The surface covered by this nanobody was largely helical, with hydrophobic side chains lying beside a row of acidic ones, and it extended into a lysine-rich tail ending in phenylalanine. It belonged to the flagellar motor switch protein FliG C-terminal domain-containing protein from Candidatus Levybacteria.

Target sequence: MKHKHFYSHLIQSTDITLEIAELDIQKQERVNLLSLFEVNIHASVVSAVLDELSPEDKKIFLKHLSEGNHKKLWQHLNQKIKNANRKIENTIKRVKKELLEDIQEAKKLKKKSKSF

Starting nanobody: QVQLQESGGGTVQPGGSLKLSCSAAPESMRRLLKMGWFRQAPGQEREFVAGINLLSSTTYYADSVKGRFTISRDNAMNAVYLQMNSVKAEDTAVYYCAAEPLRFGRRLGDELHYWGQGTQVTVSS

Co-folded model of the target and the binder:
Amino acid sequence: MKHKHFYSHLIQSTDITLEIAELDIQKQERVNLLSLFEVNIHASVVSAVLDELSPEDKKIFLKHLSEGNHKKLWQHLNQKIKNANRKIENTIKRVKKELLEDIQEAKKLKKKSKSF
Amino acid sequence: QVQLQESGGGTVQPGGSLKLSCSAAPESMRRLLKMGWFRQAPGQEREFVAGINLLSSTTYYADSVKGRFTISRDNAMNAVYLQMNSVKAEDTAVYYCAAEPLRFGRRLGDELHYWGQGTQVTVSS
Repeated sequence: MKHKHFYSHLIQSTDITLEIAELDIQKQERVNLLSLFEVNIHASVVSAVLDELSPEDKKIFLKHLSEGNHKKLWQHLNQKIKNANRKIENTIKRVKKELLEDIQEAKKLKKKSKSF
Repeated sequence: QVQLQESGGGTVQPGGSLKLSCSAAPESMRRLLKMGWFRQAPGQEREFVAGINLLSSTTYYADSVKGRFTISRDNAMNAVYLQMNSVKAEDTAVYYCAAEPLRFGRRLGDELHYWGQGTQVTVSS
């Protein structure tokens, strides 16, 4: 089985899928929201990695990323970033928490507010 | 940075109808939590008119426009519309489109709200 991203094994999205299913929106909007979640995770993870790397190591990381060589990418990260796996996992958790907060706000306003 | 484009303003007779539009680039639209309209008449404070939550499709209206105005969205056109029916002289104002972005993925220093430039609606005989 091939993963789409080098960090895909660190993502658990079951609770996000359930929360989105409860929203009273069209299927296409649910798909768009899940796609945006994926995009935001990717951008956040790449940014977090780049912030930890020297200029030389940024080039190496980006090369491995563009080639889809997940094995070499992780070998490089583990050599150059202390606790790389945990740092990436924490970044994913933060983005997930922020999405859940947006969803909770939408649900609260639907039930209680008559104004914007 | 989200840029909102408003259109549809103009002059209308009392009891008539007018449709305002607010659009943004498709990528910008997908990052928004809420969209809506505020209005400001000369010498008055800006006031809420109508809004829609893009995650719940819930719509909201100021009491002064309830039953006369309808807010809707068109996902294909990346736009939100304000249908103004049974307009009154009191509806004369500059109408501003406003948007609030989703919080997730937001960075420190990002804008909390976006505003259009405004479009004039004049209700006159």

All structures and binding changes were computed by a predictive model, not measured. Numbering runs sequentially along each chain and follows no antibody scheme. Each trial modified the best design so far, called the template.

At the start, the binder's CDR3 loop set Phe104 among the target's hydrophobic side chains and Arg103 against its acidic Asp102 and Glu105. CDR2 covered target Ala106, while Lys34 of CDR1 and two framework phenylalanines met the target's terminal Phe116.

Relative to the template, L102I in CDR3 weakened the predicted association. Leu102 had rested against target Asp102, whereas the variant could not be placed reliably. Isoleucine branches closer to the backbone and may have strained the loop, but there were no dependable new contacts to support that idea.

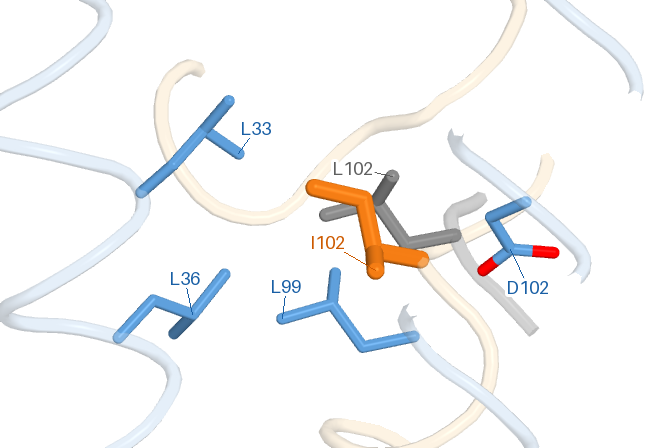
L102I is shown with the old side chain in gray, the new one in orange, and target Leu33, Leu36, Leu99 and Asp102 in blue. Here and below, any dashes link polar atoms that lie close in one sampled model; the text follows the consensus of the predictions, so the two can differ.

The second trial combined L55R in CDR2 with L102I, and the result was a looser predicted binder. Leu55 had lain against target Leu33, Asp102 and Ala106, a partly nonpolar setting that might accommodate a charge poorly. The new pose was uncertain, however, and since L102I was unfavorable alone, the arginine's effect remained unknown.

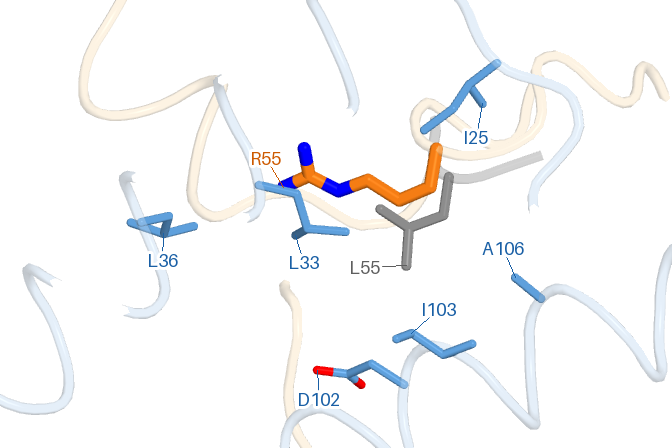
L55R is shown near target Leu33, Asp102, Ile103 and Ala106, with the variant laid onto the template's pose.

With R30T in CDR1 and R103A in CDR3 installed, the binder proved inferior in the prediction. Arg30 had touched target Asn32, and Arg103 had formed salt bridges to target Asp102 and Glu105. No trustworthy pose emerged. Removing a positive charge from beside the acidic row was a plausible cause, though the two replacements were not separated.

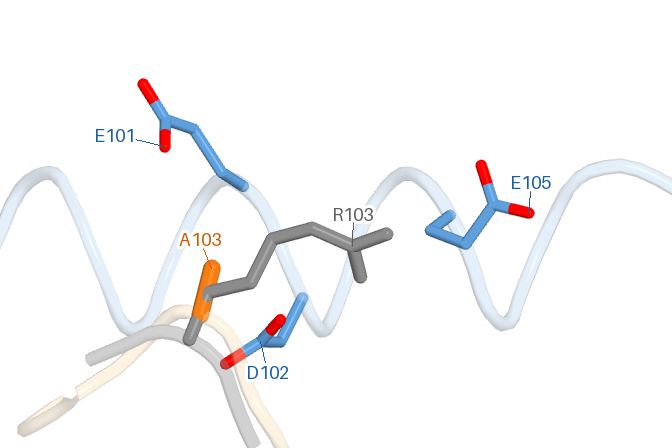
R103A is shown beside target Glu101, Asp102 and Glu105.

With A98L and G105V, both in CDR3, the binder was expected to bind far more avidly. Ala98 had made no consistent contact, and Leu98 just grazed target Phe116. Gly105 had offered a backbone hydrogen bond to target Glu98; Val105 instead packed against target Leu36 and Asn40, while the binder's Phe104 also reached target Val95. Added nonpolar coverage probably helped, although neither replacement could be credited alone. Both entered the template.

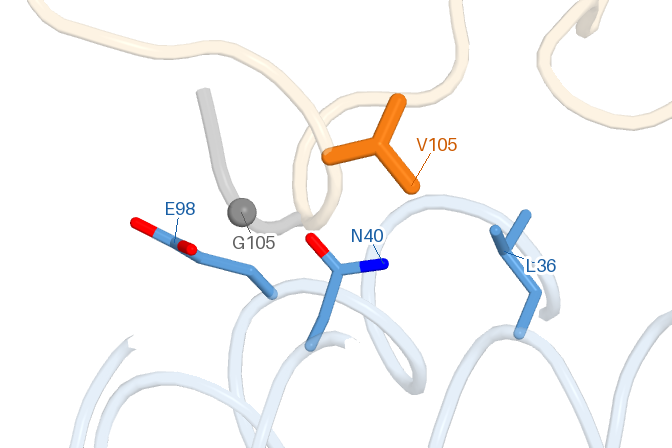
G105V is shown with target Leu36, Asn40 and Glu98.

Predicted affinity for the L102N variant fell sharply. The leucine's contact with target Asp102 gave way to a complex that could not be modelled with confidence. Asparagine is similar in size but polar, which suggested that hydrophobic character mattered here even beside an acidic residue.

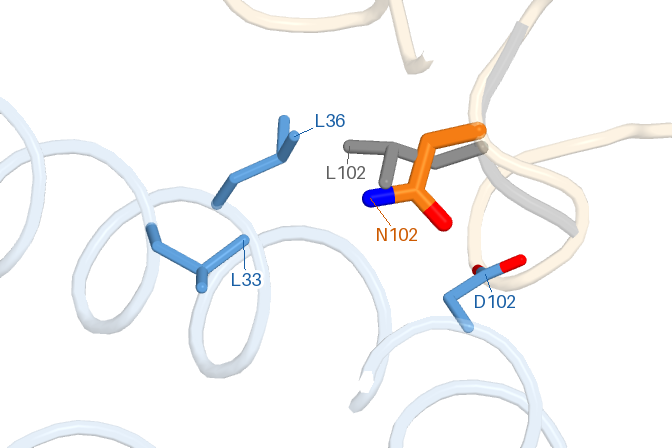
L102N is shown near target Leu33, Leu36 and Asp102, with the variant superposed on the template's pose.

Under L33I in CDR1 and L102H, the modelled interface became much weaker. Ile33 sat against target Asp102, which the binder's Leu33 had only brushed, but His102 merely skimmed that aspartate and target Leu33 and Leu36. The binder's Leu55 also lost the aspartate. Despite gains elsewhere, packing around this residue may have suffered, though either replacement could have been responsible.

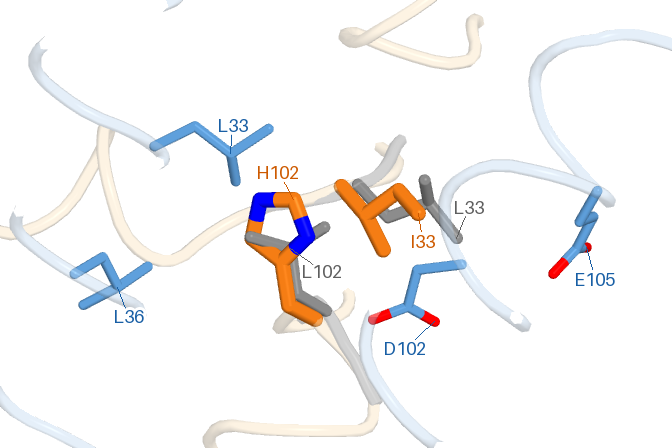
L102H and L33I are shown with target Leu33, Leu36, Asp102 and Glu105.

Compared with the template, G51A in CDR2 together with F104A greatly weakened the predicted association. Phe104 had spanned target Leu33, Leu36, Phe37, Asn40, Val95, Glu98 and Leu99. Ala104 retained only the packing with Leu99 and the backbone hydrogen bond to target Asp102. Ala51 met target Phe116 more fully than glycine had, so the vacated hydrophobic patch seemed the likelier cause.

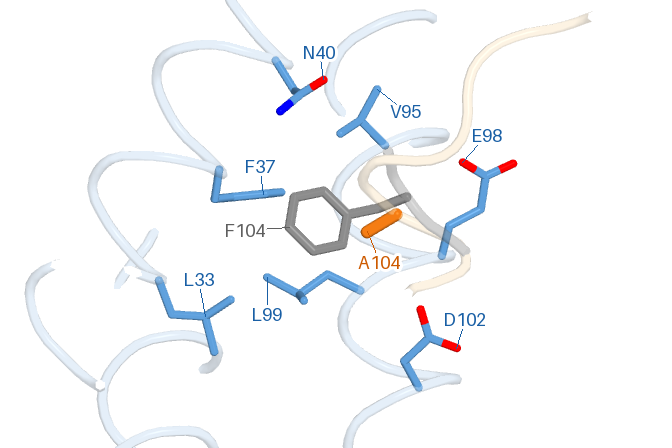
F104A is shown among target Leu33, Phe37, Asn40, Val95 and Leu99.

The next trial evaluated F104E alone and gave a much looser predicted binder. Glu104 gave up most of the ring's contacts, bonding to target Ser44 and Arg94 while lying near the like charge of target Glu98. The binder shifted, and its Lys34 lost a salt bridge to target Glu105. The new polar bonds apparently could not repay the loss of hydrophobic burial.

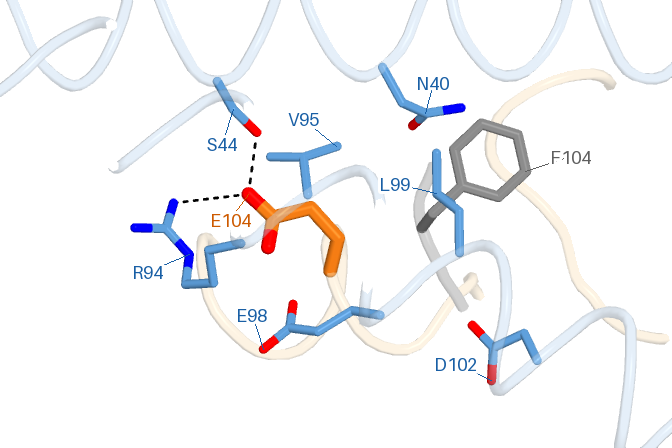
F104E is shown with target Ser44, Arg94, Val95 and Glu98.

Carrying R103P and F104L, the binder was computed to be far inferior. No reliable arrangement replaced the arginine's salt bridges and the phenylalanine's broad packing. Proline lacks both a charge and a backbone NH, and it restricts loop shape, making it a reasonable suspect, although it was not tested alone.

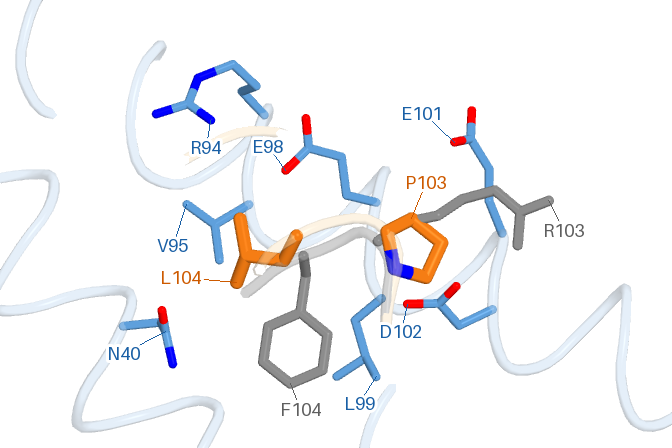
F104L and R103P are shown near target Asn40, Leu99, Glu101 and Asp102, with the variant laid onto the template's pose.

With Y60R in CDR2, the binder was expected to bind much less avidly. Tyr60 had lain against target Leu109, Ser113 and Phe116 and hydrogen-bonded to the Leu109 backbone. Arg60 instead met target Lys111 and the backbone of Ser115 and Phe116. The pose moved, breaking the salt bridge between framework Arg73 and target Glu29. An aromatic ring may suit this lysine-rich tail better than another positive charge.

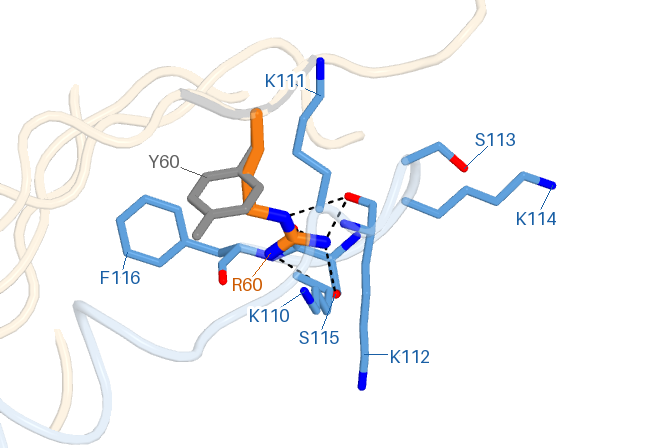
Y60R is shown along target Lys110 to Phe116, with the old binder laid onto the new pose.

Predicted affinity for the variant with T58V and F104L stayed about the same. In CDR2, Val58 touched target Lys110 as threonine had. Leu104 covered less than the ring but retained target Leu36, Asn40 and Leu99, suggesting that a smaller hydrophobic side chain could suffice. The template was unchanged.

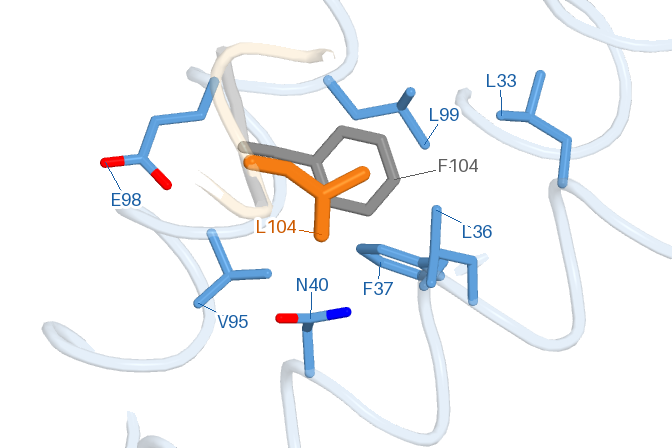
F104L is shown with target Leu36, Phe37, Asn40 and Leu99.

Under S57N in CDR2 and F104L, the modelled interface became stronger. Ser57 had scarcely reached target Asp24, whereas the longer Asn57 hydrogen-bonded to its backbone. Leu104 again met target Leu36, Asn40 and Leu99, and the binder's Leu98 settled against target Phe116. Comparison with the preceding trial pointed toward the asparagine without strictly isolating it. Both replacements were carried forward.

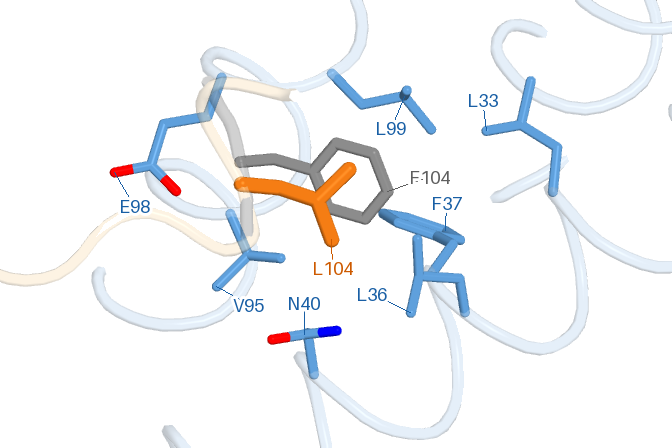
F104L is shown amid target Leu33, Leu36, Asn40, Val95 and Leu99.

Relative to this template, N53Y in CDR2 strengthened the predicted association. Asn53 had packed only against target Ala106. Tyr53 kept that contact and added packing and hydrogen bonds with target Glu105 and Lys110, while the binder's Lys34, Phe38 and Phe48 gained contacts with the tail. A ring tipped with a hydroxyl probably suited this junction of helix and tail because it could both cover surface and reach polar groups. Tyr53 joined the template.

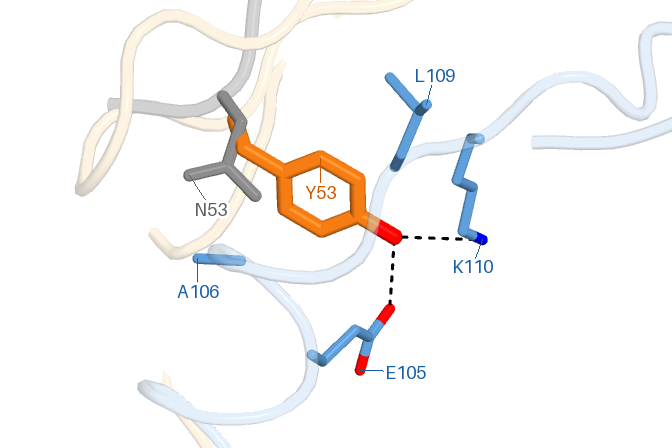
N53Y is shown with target Glu105, Ala106, Leu109 and Lys110.

When L33Y and L102F were evaluated together, the result was a far looser predicted binder. Both leucines had rested on target Asp102. Tyr33 added hydrogen bonds to the target backbone, and Phe102 extended to target Leu33, Leu36 and Leu99, but the binder's Leu55 lost its packing with target Asp102, as did Arg103 with target Glu101. The rings may have crowded their neighbors; the contacts alone did not explain so large a decline.

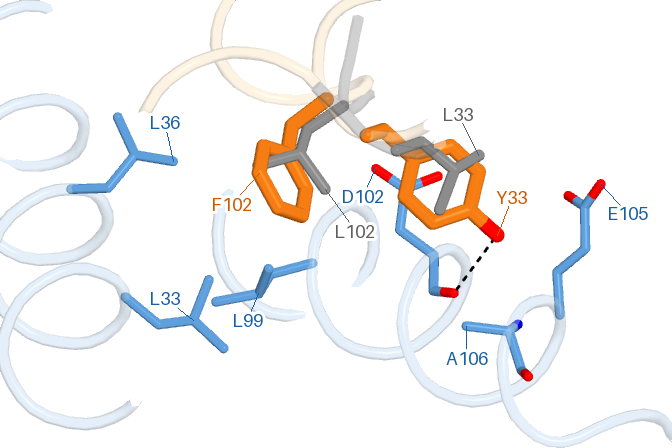
L33Y and L102F are shown with target Leu33, Leu36, Leu99, Asp102, Glu105 and Ala106.

With L33F and Y60T installed, the binder proved far inferior in the model. Phe33 kept target Asp102 and added Glu105. Thr60 still touched target Phe116 but lacked the tyrosine's hydrogen bond to that residue's backbone and its contact with target Lys110. The binder's Lys34 also lost its bonds to target Glu105 and Phe116. Either replacement might have disturbed this network.

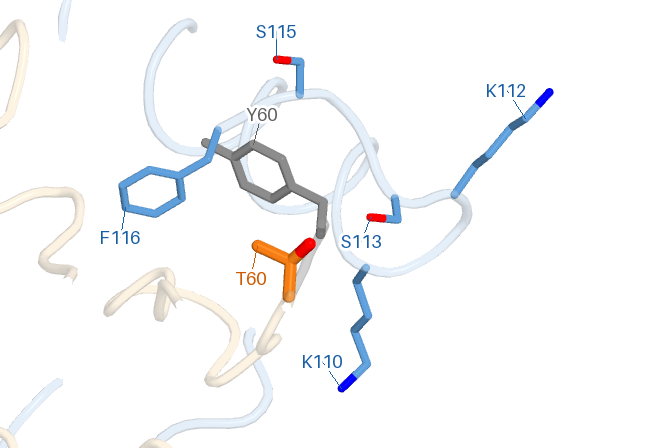
Y60T is shown beside target Lys110, Ser113, Ser115 and Phe116.

With L104I and H113A in CDR3, the binder was expected to bind far less avidly. Unlike the template's leucine, Ile104 missed target Phe37, Asn40 and the backbone hydrogen bond to target Asp102, meeting target Val95 and Glu98 instead. Ala113 gave up the histidine's contact with target Phe116. Altered branching and a less enclosed tail were both plausible causes.

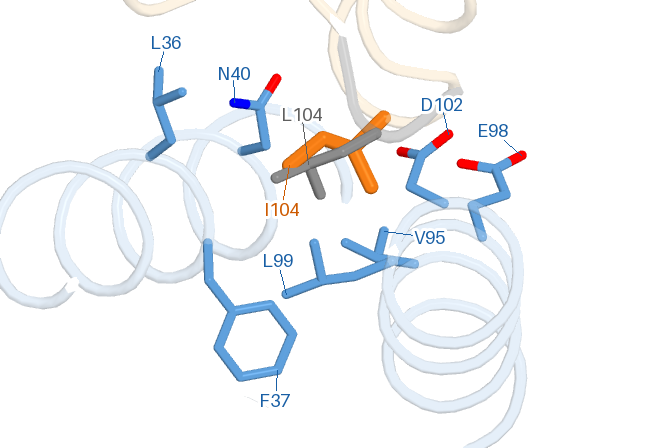
L104I is shown with target Leu36, Phe37, Asn40, Val95, Glu98 and Leu99.

Predicted affinity for the variant with K34G and L104F dropped steeply. Phe104 recovered its broad hydrophobic contacts, but Gly34 made no steady contact where lysine had paired with target Glu105 and held target Phe116. The binder's Tyr53 also let go of target Lys110. Because phenylalanine had served in earlier templates, the missing lysine seemed the likelier explanation.

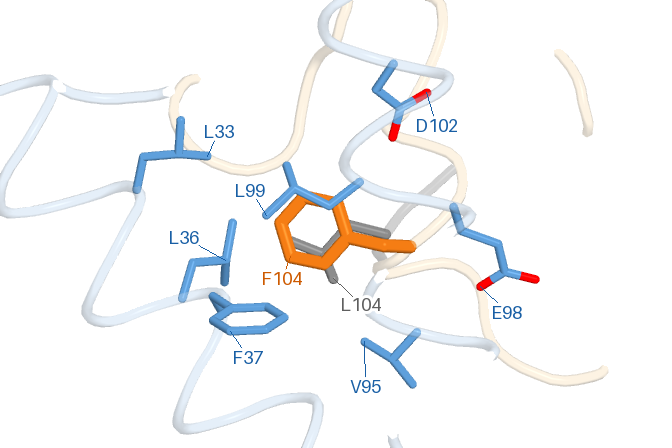
L104F is shown among target Leu33, Leu36, Phe37, Val95 and Leu99.

Under S56L and Y60A in CDR2, the modelled interface became weaker. Leu56 exchanged serine's hydrogen bond to the target Ala106 backbone for added packing with target Leu23 and Lys107. Ala60 hardly reached the tail, where the binder's Lys34 and Phe48 also lost contacts. This fitted a role for Tyr60 in holding the tail, though Leu56 may have contributed.

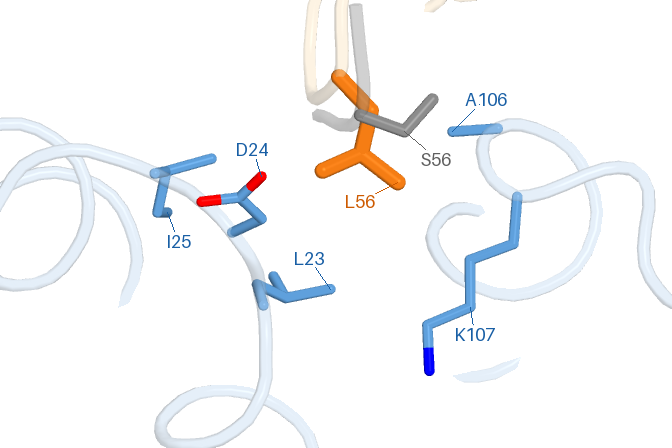
S56L is shown with target Leu23, Asp24, Ile25, Ala106 and Lys107.

The best design overall was the template established by N53Y, which also carried S57N, A98L, F104L and G105V. It was predicted to bind far better than the starting nanobody, and its interface was modelled with confidence.

Final nanobody: QVQLQESGGGTVQPGGSLKLSCSAAPESMRRLLKMGWFRQAPGQEREFVAGIYLLSNTTYYADSVKGRFTISRDNAMNAVYLQMNSVKAEDTAVYYCLAEPLRLVRRLGDELHYWGQGTQVTVSS

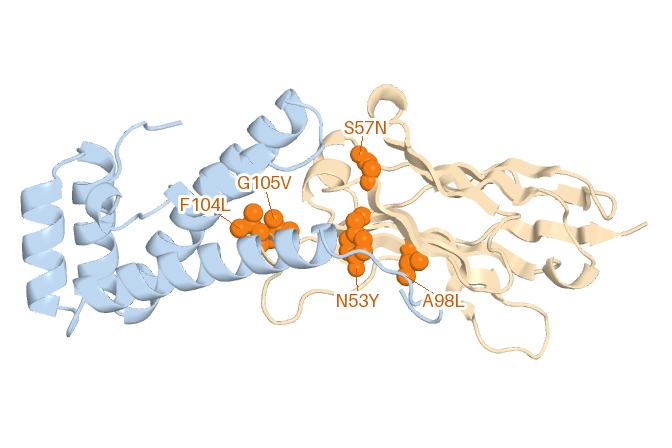
The whole final complex is shown with the target in pale blue, the binder in pale orange, and side chains that differ from the start as orange spheres.

Taken together, the predictions favored a binder that covered the hydrophobic patch, paired with the acidic row and held the tail. For the patch around target Leu36, Phe37 and Leu99, they favored leucine or phenylalanine at binder position 104, with Val105 alongside. At the acidic row they favored the positive charges of binder Arg103 and Lys34, with leucines at 33, 55 and 102 around target Asp102. Toward the tail they favored tyrosines at binder positions 53 and 60, each able to pack and hydrogen-bond, while the binder's Phe38, Phe48, Leu98 and His113 surrounded target Phe116. Support for Asn57, Leu98 and Val105 came only from paired replacements.

The clearest things to avoid were isoleucine or asparagine at binder position 102, glutamate at 104 and arginine at 60, each unfavorable alone. Paired trials also cautioned against alanine or isoleucine at 104, rings at 33 and 102, small residues at 60, and removing the charge at 34 or 103. Extra contacts did not by themselves ensure better predicted binding, particularly when neighboring residues lost theirs.